The binder covers a patch of Replication factor A protein 3 from Ogataea that is built mainly from beta strands and adjoining loops, with greasy side chains lying among polar and acidic ones. It is a nanobody, numbered sequentially rather than by an antibody scheme. Every structure here, and every gain, loss or tie, is calculated rather than measured.

Target: MESIRVDASIISQFTKKTVRVIGKLIDKSTGAGTAIVQCNGSIQLKFQNQQALLESLTLNNWYECIGIVDTDNSVKVIQIIDFGDQISEPAVTKLVEMSHKVPELFYTSLS

Starting nanobody: DVQLQASGGGSVQAGGSLRLSCVASQNIDSFDFLGWYRQVPGSQRERVALIRGDKLDYAGSVEGRFTISRDNAKNSIYLQMNNLKPEDSAVYYCRAYNSNDYWGQGTQVTVSS

Computed backbone of the complex, before any changes:
């Protein structure tokens, strides 16, 4: 599934859109049903009816999250994949930047 | 280089109140989020309350009883804890995060039945 890659610096431009975020898990709260990932800033993830998924996440691991941007710039999680602990934060930041500057290398062009 | 100093813990009977304070050595305006966490020996540290921008988030077990707040002029974060229960006994830590992760040294809260 080709979803637009975002990080915290641009997420406000994608309200109500489905987005892809790669970030490091820096906080989670099973009691609140939320987590926070670091991705050139921070993004809150919301886990609605997904208690077991949230409990399975490991602090300091990297995750790819696909979800819908809420009006408060949080992401309602649809899918989340564990990328482990060997991800370069600067490389992820550059990946997001390049996916918007050179979209033809990342996405199928419709034009 | 940012230091957080937590205080205000103590012993109190069930139903009582305490107010925790956390003073930062620098301006707290620039942090992505600020929070209070607690830990009992042998357990993982758990988030109790969070400020992120103008949004507040609480663990379900404390919602309605605890209030997180901040005073930017005093570089301080507070946790007002009302209707305390023995289950609230823990070491409470404040946290400030802005890509760097800063924690206070903790303050003990003990609630007797």
């Amino acid at each position: 599934m080709e979803s637009i890659r975002v990080d915290a610096s641009i997420i406000s431009q994608f309200t109500k859109k489905t987005v892809r975020v790669i970030g490091k898990l820096i906080d989670k709260s099973t009691g609140a049903g939320t987590a926070i990932v670091q991705c050139n800033g921070s993004i809150q993830l919301k886990f609605q009816n997904q208690q077991a998924l949230l409990e399975s996440l490991t602090l300091n691991n990297w995750y790819e999250c696909i979800g819908i941007v809420d009006t408060d710039n949080s992401v309602k999680v649809i899918q989340i994949i564990d990328f482990g602990d060997q991800i370069s934060e600067p490389a992820v930041t550059k990946l997001v930047e390049m996916s918007h500057k050179v979209p033809e290398l990342f996405y199928t062009s419709l034009s | 280089d940012v230091q957080l100093q937590a205080s205000g813990g103590g012993s109190v009977q069930a139903g009582g109140s305490l107010r925790l304070s956390c003073v930062a050595s620098q301006n707290i305006d620039s942090f992505d989020f600020l929070g209070w966490y607690r830990q009992v020996p042998g357990s993982q540290r758990e988030r109790v309350a969070l400020i992120r921008g103008d949004k507040l988030d609480y663990a379900g077990s404390v919602e309605g009883r605890f209030t997180i707040s901040r005073d930017n002029a005093k570089n301080s974060i507070y946790l007002q804890m009302n209707n305390l229960k023995p289950e609230d006994s823990a070491v409470y830590y404040c946290r400030a995060y802005n890509s760097n992760d800063y924690w206070g040294q903790g303050t003990q809260v003990t609630v007797s039945s």

At the outset, the binder's Phe33, Leu50 and Tyr97 cover the target's Ile26 and Ile36, while its Tyr37, Arg47 and Arg95 surround target Asp27. Each round mutates the binder and is compared with the baseline, the best design so far.

What does Phe33Met/Lys55Ala/Asp57Glu/Arg95Tyr do? Predicted affinity decreases sharply. Phe33, in CDR1, covered both target isoleucines, and Arg95, in CDR3, bonded to the Ile26 backbone and paired with Asp27. Tyrosine cannot supply that charge, but the variant has no reliable placement, and no single mutation can be blamed.

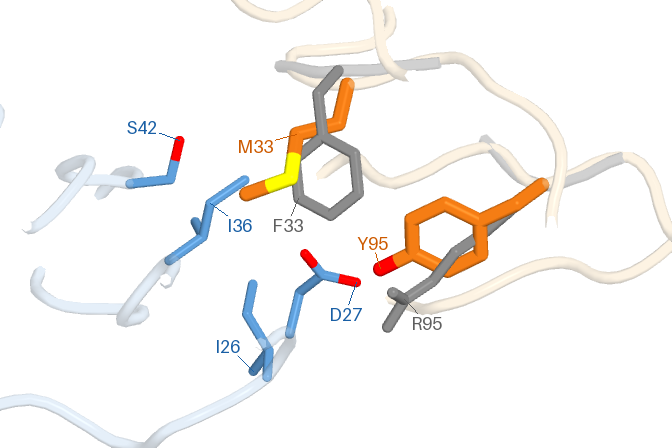
Phe33Met and Arg95Tyr overlaid on the baseline pose near target Ile26, Asp27 and Ile36, with old side chains gray, new ones orange and target residues blue. Each close-up shows one of several predicted models, with close polar atoms joined by dashes; some don't hold up in repeat predictions, and the text doesn't count them.

How does Ser99Arg fare in CDR3? It is predicted to be tolerated, without displacing the baseline. Serine only grazed target Gln38, whereas the long, positive arginine forms a salt bridge with Glu89 on a helix. Binder Asp57 loses its hydrogen bond to target Gln44, perhaps offsetting the gain.

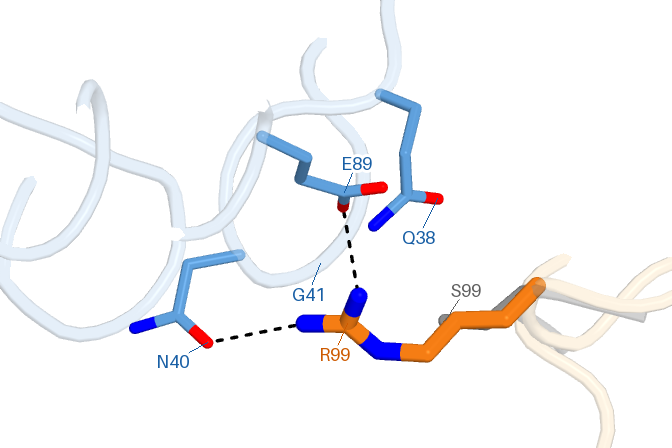
Ser99Arg with target Gln38 and Glu89.

What about Leu50Val/Asp57Leu/Tyr97Glu/Ser99Leu? The calculation strongly disfavors it and finds no dependable pose. Leu50, in CDR2, rested against target Ile36, Asp57 bonded to Thr34 and Gln44, and Tyr97 lay against Ile26 and Gln38. Putting a charge beside Ile26 while shortening Leu50 may spoil the greasy contact.

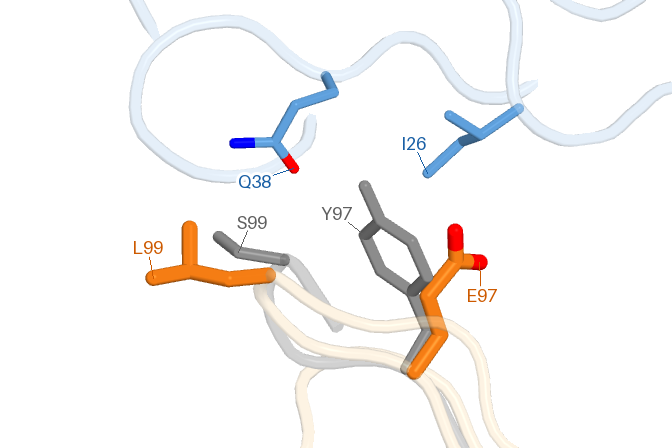
Tyr97Glu and Ser99Leu overlaid on the baseline pose, with target Ile26 and Gln38.

Where does Phe33Arg/Lys55His/Asp57Gln/Tyr97Gln take us? This is expected to be a much weaker binder. The aromatic rings that covered target Ile26 both give way to polar side chains, plausibly poor partners for an isoleucine. The new contacts cannot be modelled with confidence.

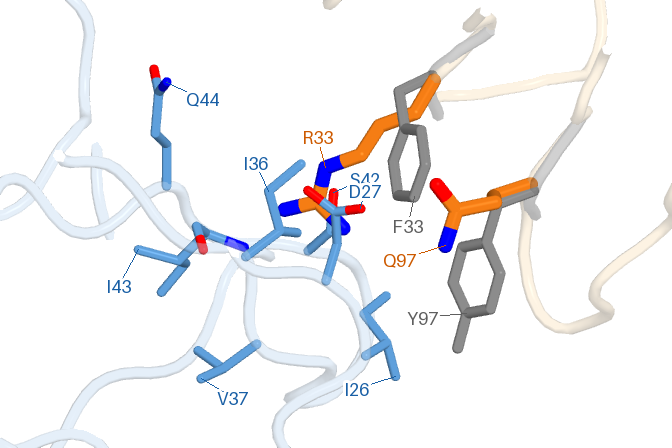
Phe33Arg and Tyr97Gln overlaid on the baseline pose, near target Ile26, Asp27 and Ile36.

And if we make Phe33Tyr/Arg52Gln/Arg95Ser/Tyr97Val? The set is predicted to be severely damaging. Arg52, in CDR2, bonded to target Ser42 and leaned on Ile43, and serine at 95 lacks the reach and charge to pair with Asp27. With no trustworthy pose, the causes stay entangled.

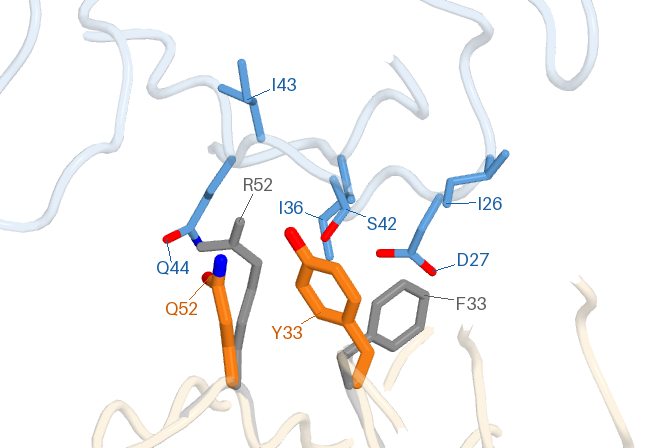
Phe33Tyr and Arg52Gln overlaid on the baseline pose, near target Ile26, Ile36 and Ser42.

What happens with Asp57Gln/Tyr97Val? Predicted affinity is about unchanged, and the baseline stays. Gln57 merely brushes the target's Thr34 and Gln44, and Val97 keeps contact with Ile26 but gives up the tyrosine's hydrogen bond to Gln38. The nanobody shifts, bringing its Asp32 and Phe33 to target Ser42, which may compensate.

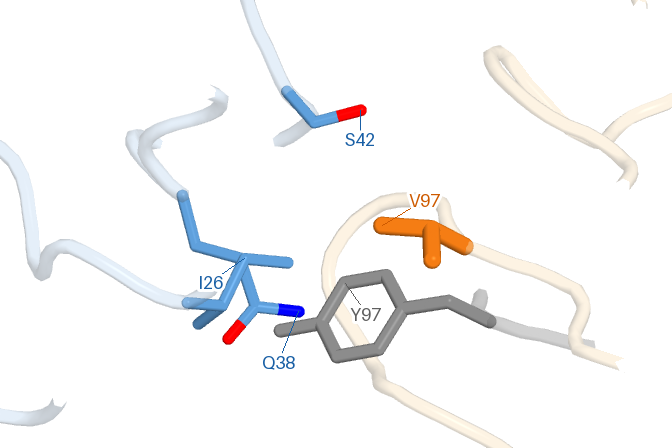
Tyr97Val with target Ile26, Gln38 and Ser42.

How does CDR2 respond to Leu50Ile/Arg52Gln? The pair is predicted to diminish binding. Isoleucine, branching closer to its backbone, only skims target Ile36 where leucine sat snugly. Gln52 keeps the bond to the Ser42 backbone but loses the Ser42 side chain and Ile43. Binder Asp57 also loses its hydrogen bonds, so the cost may be spread around.

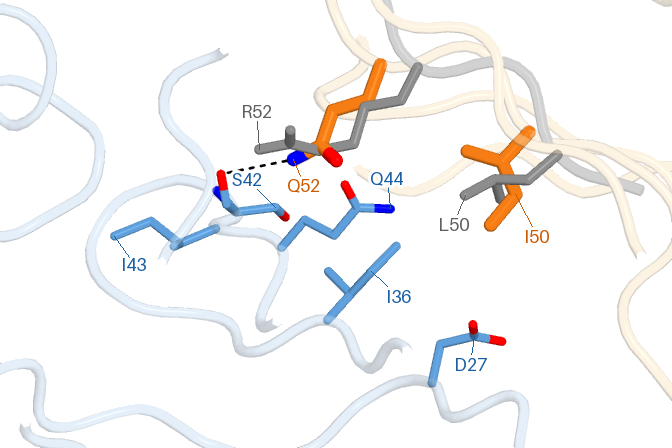
Leu50Ile and Arg52Gln with target Ile36, Ser42 and Ile43.

What do you expect of Phe33Pro/Asp57Thr? Predicted affinity increases, and this becomes the baseline. Pro33 touches target Ile26 and Ser42 instead of Ile26 and Ile36, while Thr57 gives up the aspartate's hydrogen bonds. The pose shifts, and binder Asp32 settles against target Gly41, bonding to Gln38 and the Ser42 backbone. That new seating may explain the gain, though neither mutation can claim it alone.

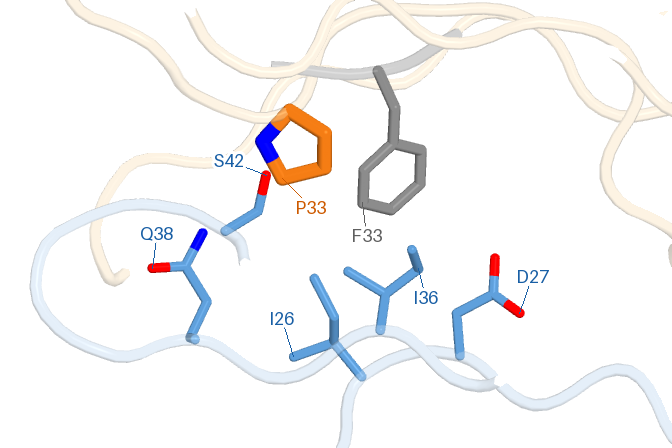
Phe33Pro with target Ile26, Ile36 and Ser42.

What follows from Arg95Asn/Tyr97Val? It is expected to bind far more weakly, and no convincing pose emerges. Both original residues lay against target Ile26, and Arg95 also bonded to its backbone. Since Val97 appeared in a tolerated pair earlier, suspicion falls on losing the long arginine.

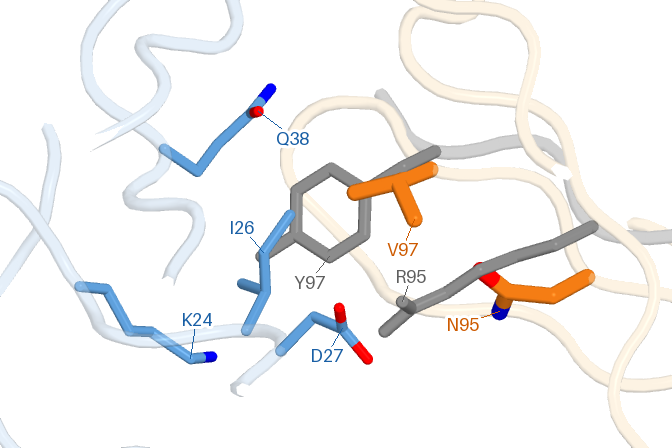
Arg95Asn and Tyr97Val overlaid on the baseline pose, with target Ile26, Asp27 and Gln38.

Does Lys55Asn matter in CDR2? The calculation is indifferent, so lysine stays. It rested against target Asp72, while the shorter asparagine makes only glancing contact with Asp72 and Asn73. This loop contact seems to contribute little here.

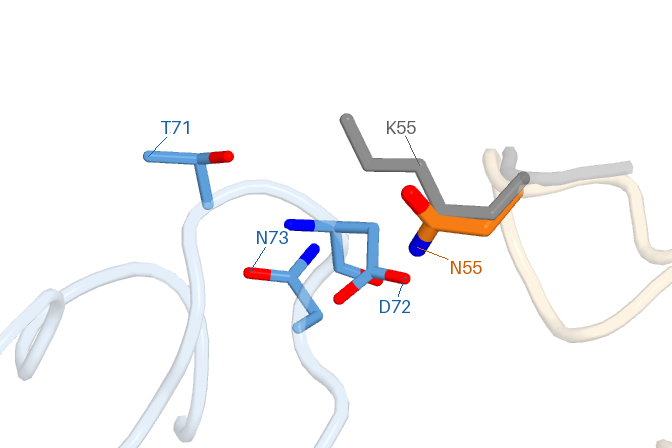
Lys55Asn with target Asp72 and Asn73.

What comes of Arg52Met? It is predicted to boost binding and is carried forward. In this baseline, arginine bonded to the backbone of target Asp72; methionine instead lies along Ile36, Ser42, Ile43 and Gln44. A flexible, nonpolar chain probably suits this strand surface, even though binder Leu50 loses contact with Ile36 and Lys55 loosens from Asp72.

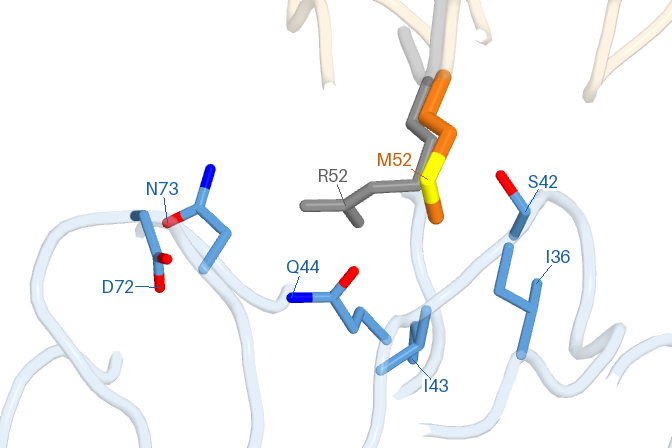
Arg52Met with target Ile36, Ser42, Ile43, Gln44 and Asp72.

Suppose we now make Pro33Phe? The reversal is predicted to be neutral, and proline remains. The larger ring reaches target Ile36 as well as Ile26, and binder Leu50 regains Ile36. But binder Asp32 loses its hold on target Gln38 and Gly41, an apparently even trade.

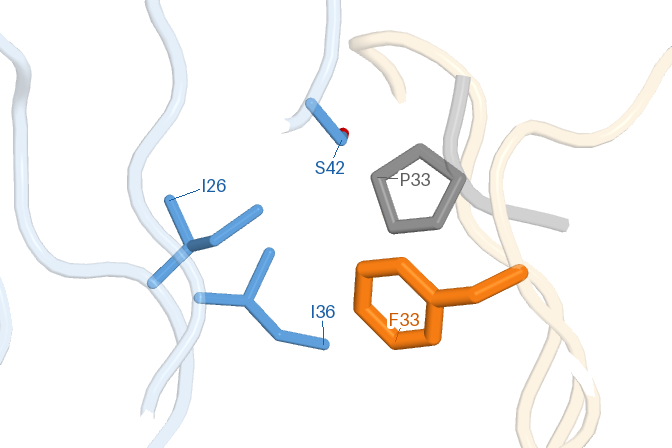
Pro33Phe with target Ile26, Ile36 and Ser42.

What is the effect of Asp54Ser? Predicted affinity holds level, and the mutation is not kept. Neither side chain at this CDR2 position touches the target steadily. Neighboring Lys55 gains a salt bridge to target Asp72, to no evident benefit.

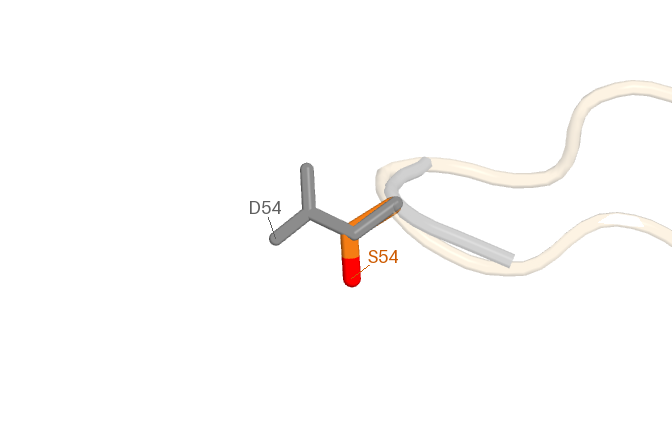
Asp54Ser, with no target residue near enough to draw.

How about Asp32Leu/Tyr97Thr? The calculation heavily disfavors the pair, leaving its position on the target unresolved. Asp32, in CDR1, bonded to both the backbone and side chain of target Ser42, bonds that a leucine side chain cannot make. Threonine also offers Ile26 less nonpolar surface than tyrosine did, so either could be responsible.

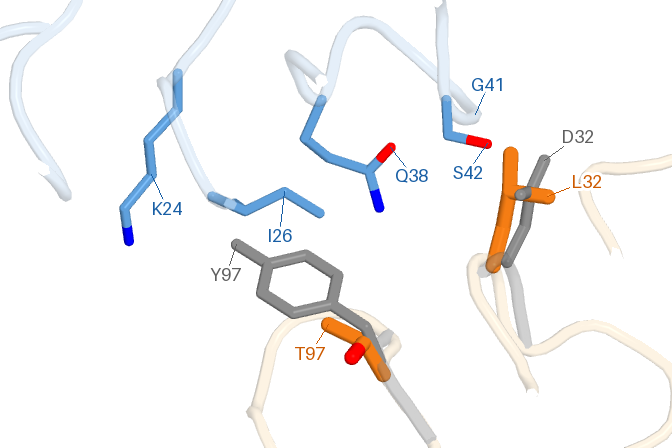
Asp32Leu and Tyr97Thr overlaid on the baseline pose, with target Ile26, Gln38, Gly41 and Ser42.

What does Ser99Arg do on this baseline? It makes no appreciable predicted difference and is set aside. Serine now hydrogen-bonds to target Glu89, whereas arginine only brushes Glu89 and Pro90. Opposite charges nearby do not guarantee a salt bridge.

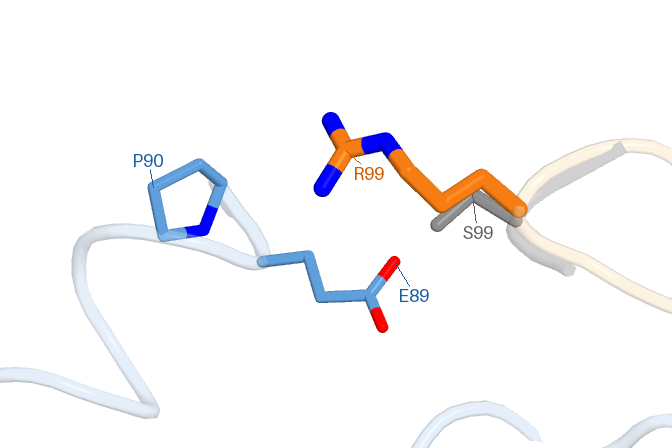
Ser99Arg with target Glu89 and Pro90.

And Tyr97Val by itself? It is predicted to be tolerated, though tyrosine stays in the baseline. Valine touches target Ile26 and Gln38 just as the ring did, so a small nonpolar group seems enough. This strengthens the case that Arg95Asn drove the loss when the two were paired.

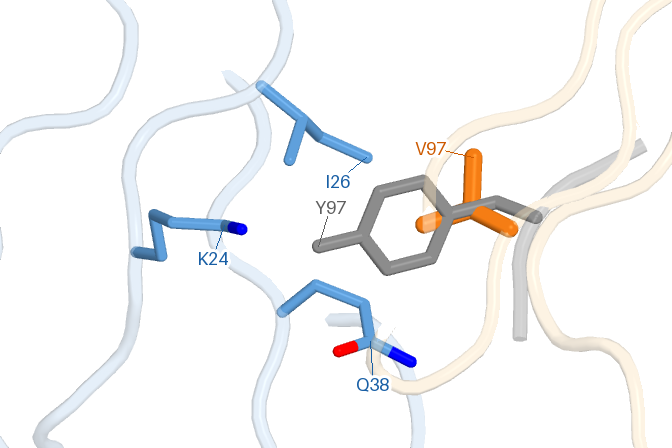
Tyr97Val with target Ile26 and Gln38.

What does Pro33Phe/Leu34Met/Lys55Asn/Ser99Arg yield? The combination is predicted to be advantageous and becomes the baseline. Phe33 extends from target Ile26 to Ile36 and Ser42, Asn55 hydrogen-bonds to Asp72, and Arg99 turns a hydrogen bond with Glu89 into a salt bridge. Binder Thr57 gains a bond to target Gln44, while Met52 loses touch with it. Met34, like the leucine, makes no lasting target contact. The other three mutations were each neutral alone, so they may cooperate, or Met34 may act indirectly.

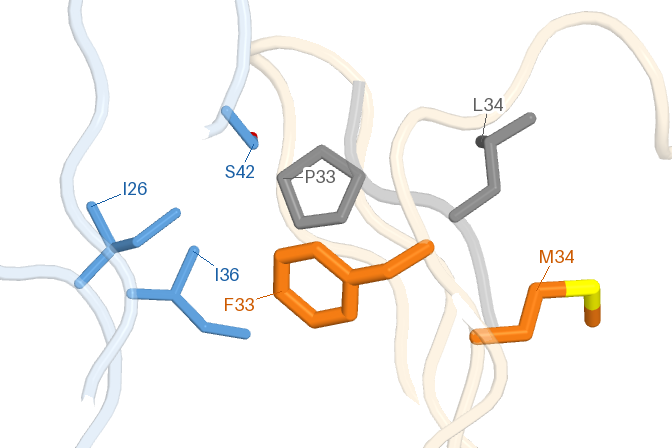
Pro33Phe and Leu34Met with target Ile26, Ile36 and Ser42.

That design is the best overall, with a confidently modelled interface and much higher predicted affinity than the start. It differs from the starting nanobody by Leu34Met/Arg52Met/Lys55Asn/Asp57Thr/Ser99Arg.

Final nanobody: DVQLQASGGGSVQAGGSLRLSCVASQNIDSFDFMGWYRQVPGSQRERVALIMGDNLTYAGSVEGRFTISRDNAKNSIYLQMNNLKPEDSAVYYCRAYNRNDYWGQGTQVTVSS

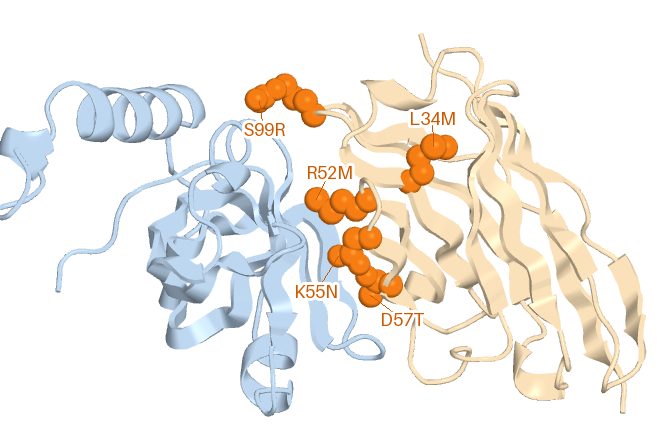
The whole final complex, with the target pale blue, the binder pale orange and side chains that differ from the start as orange spheres.

So what does this target want? The predictions favor nonpolar cover for its Ile26 and Ile36: phenylalanine or proline at binder position 33, leucine at 50, and tyrosine or valine at 97. They favor methionine over arginine at 52, beside target Ser42, the only gain traced to a single mutation.

Around that cover, the favored design keeps Arg95 against the target's Ile26 backbone and Asp27, and Asp32 bonded to Ser42. Framework Tyr37 and Arg47 also hold Asp27, and Gly60 bonds to target Gly31, though none of these framework residues was varied. At the rim, Asn55, Thr57 and Arg99 offer polar partners to target Asp72, Gln44 and Glu89, with benefits seen only in combinations.

The predictions argue against replacing Arg95 or Asp32, and against charged or small polar side chains at 33 and 97. Every variant that did so is expected to bind far more weakly, although each carried other mutations too.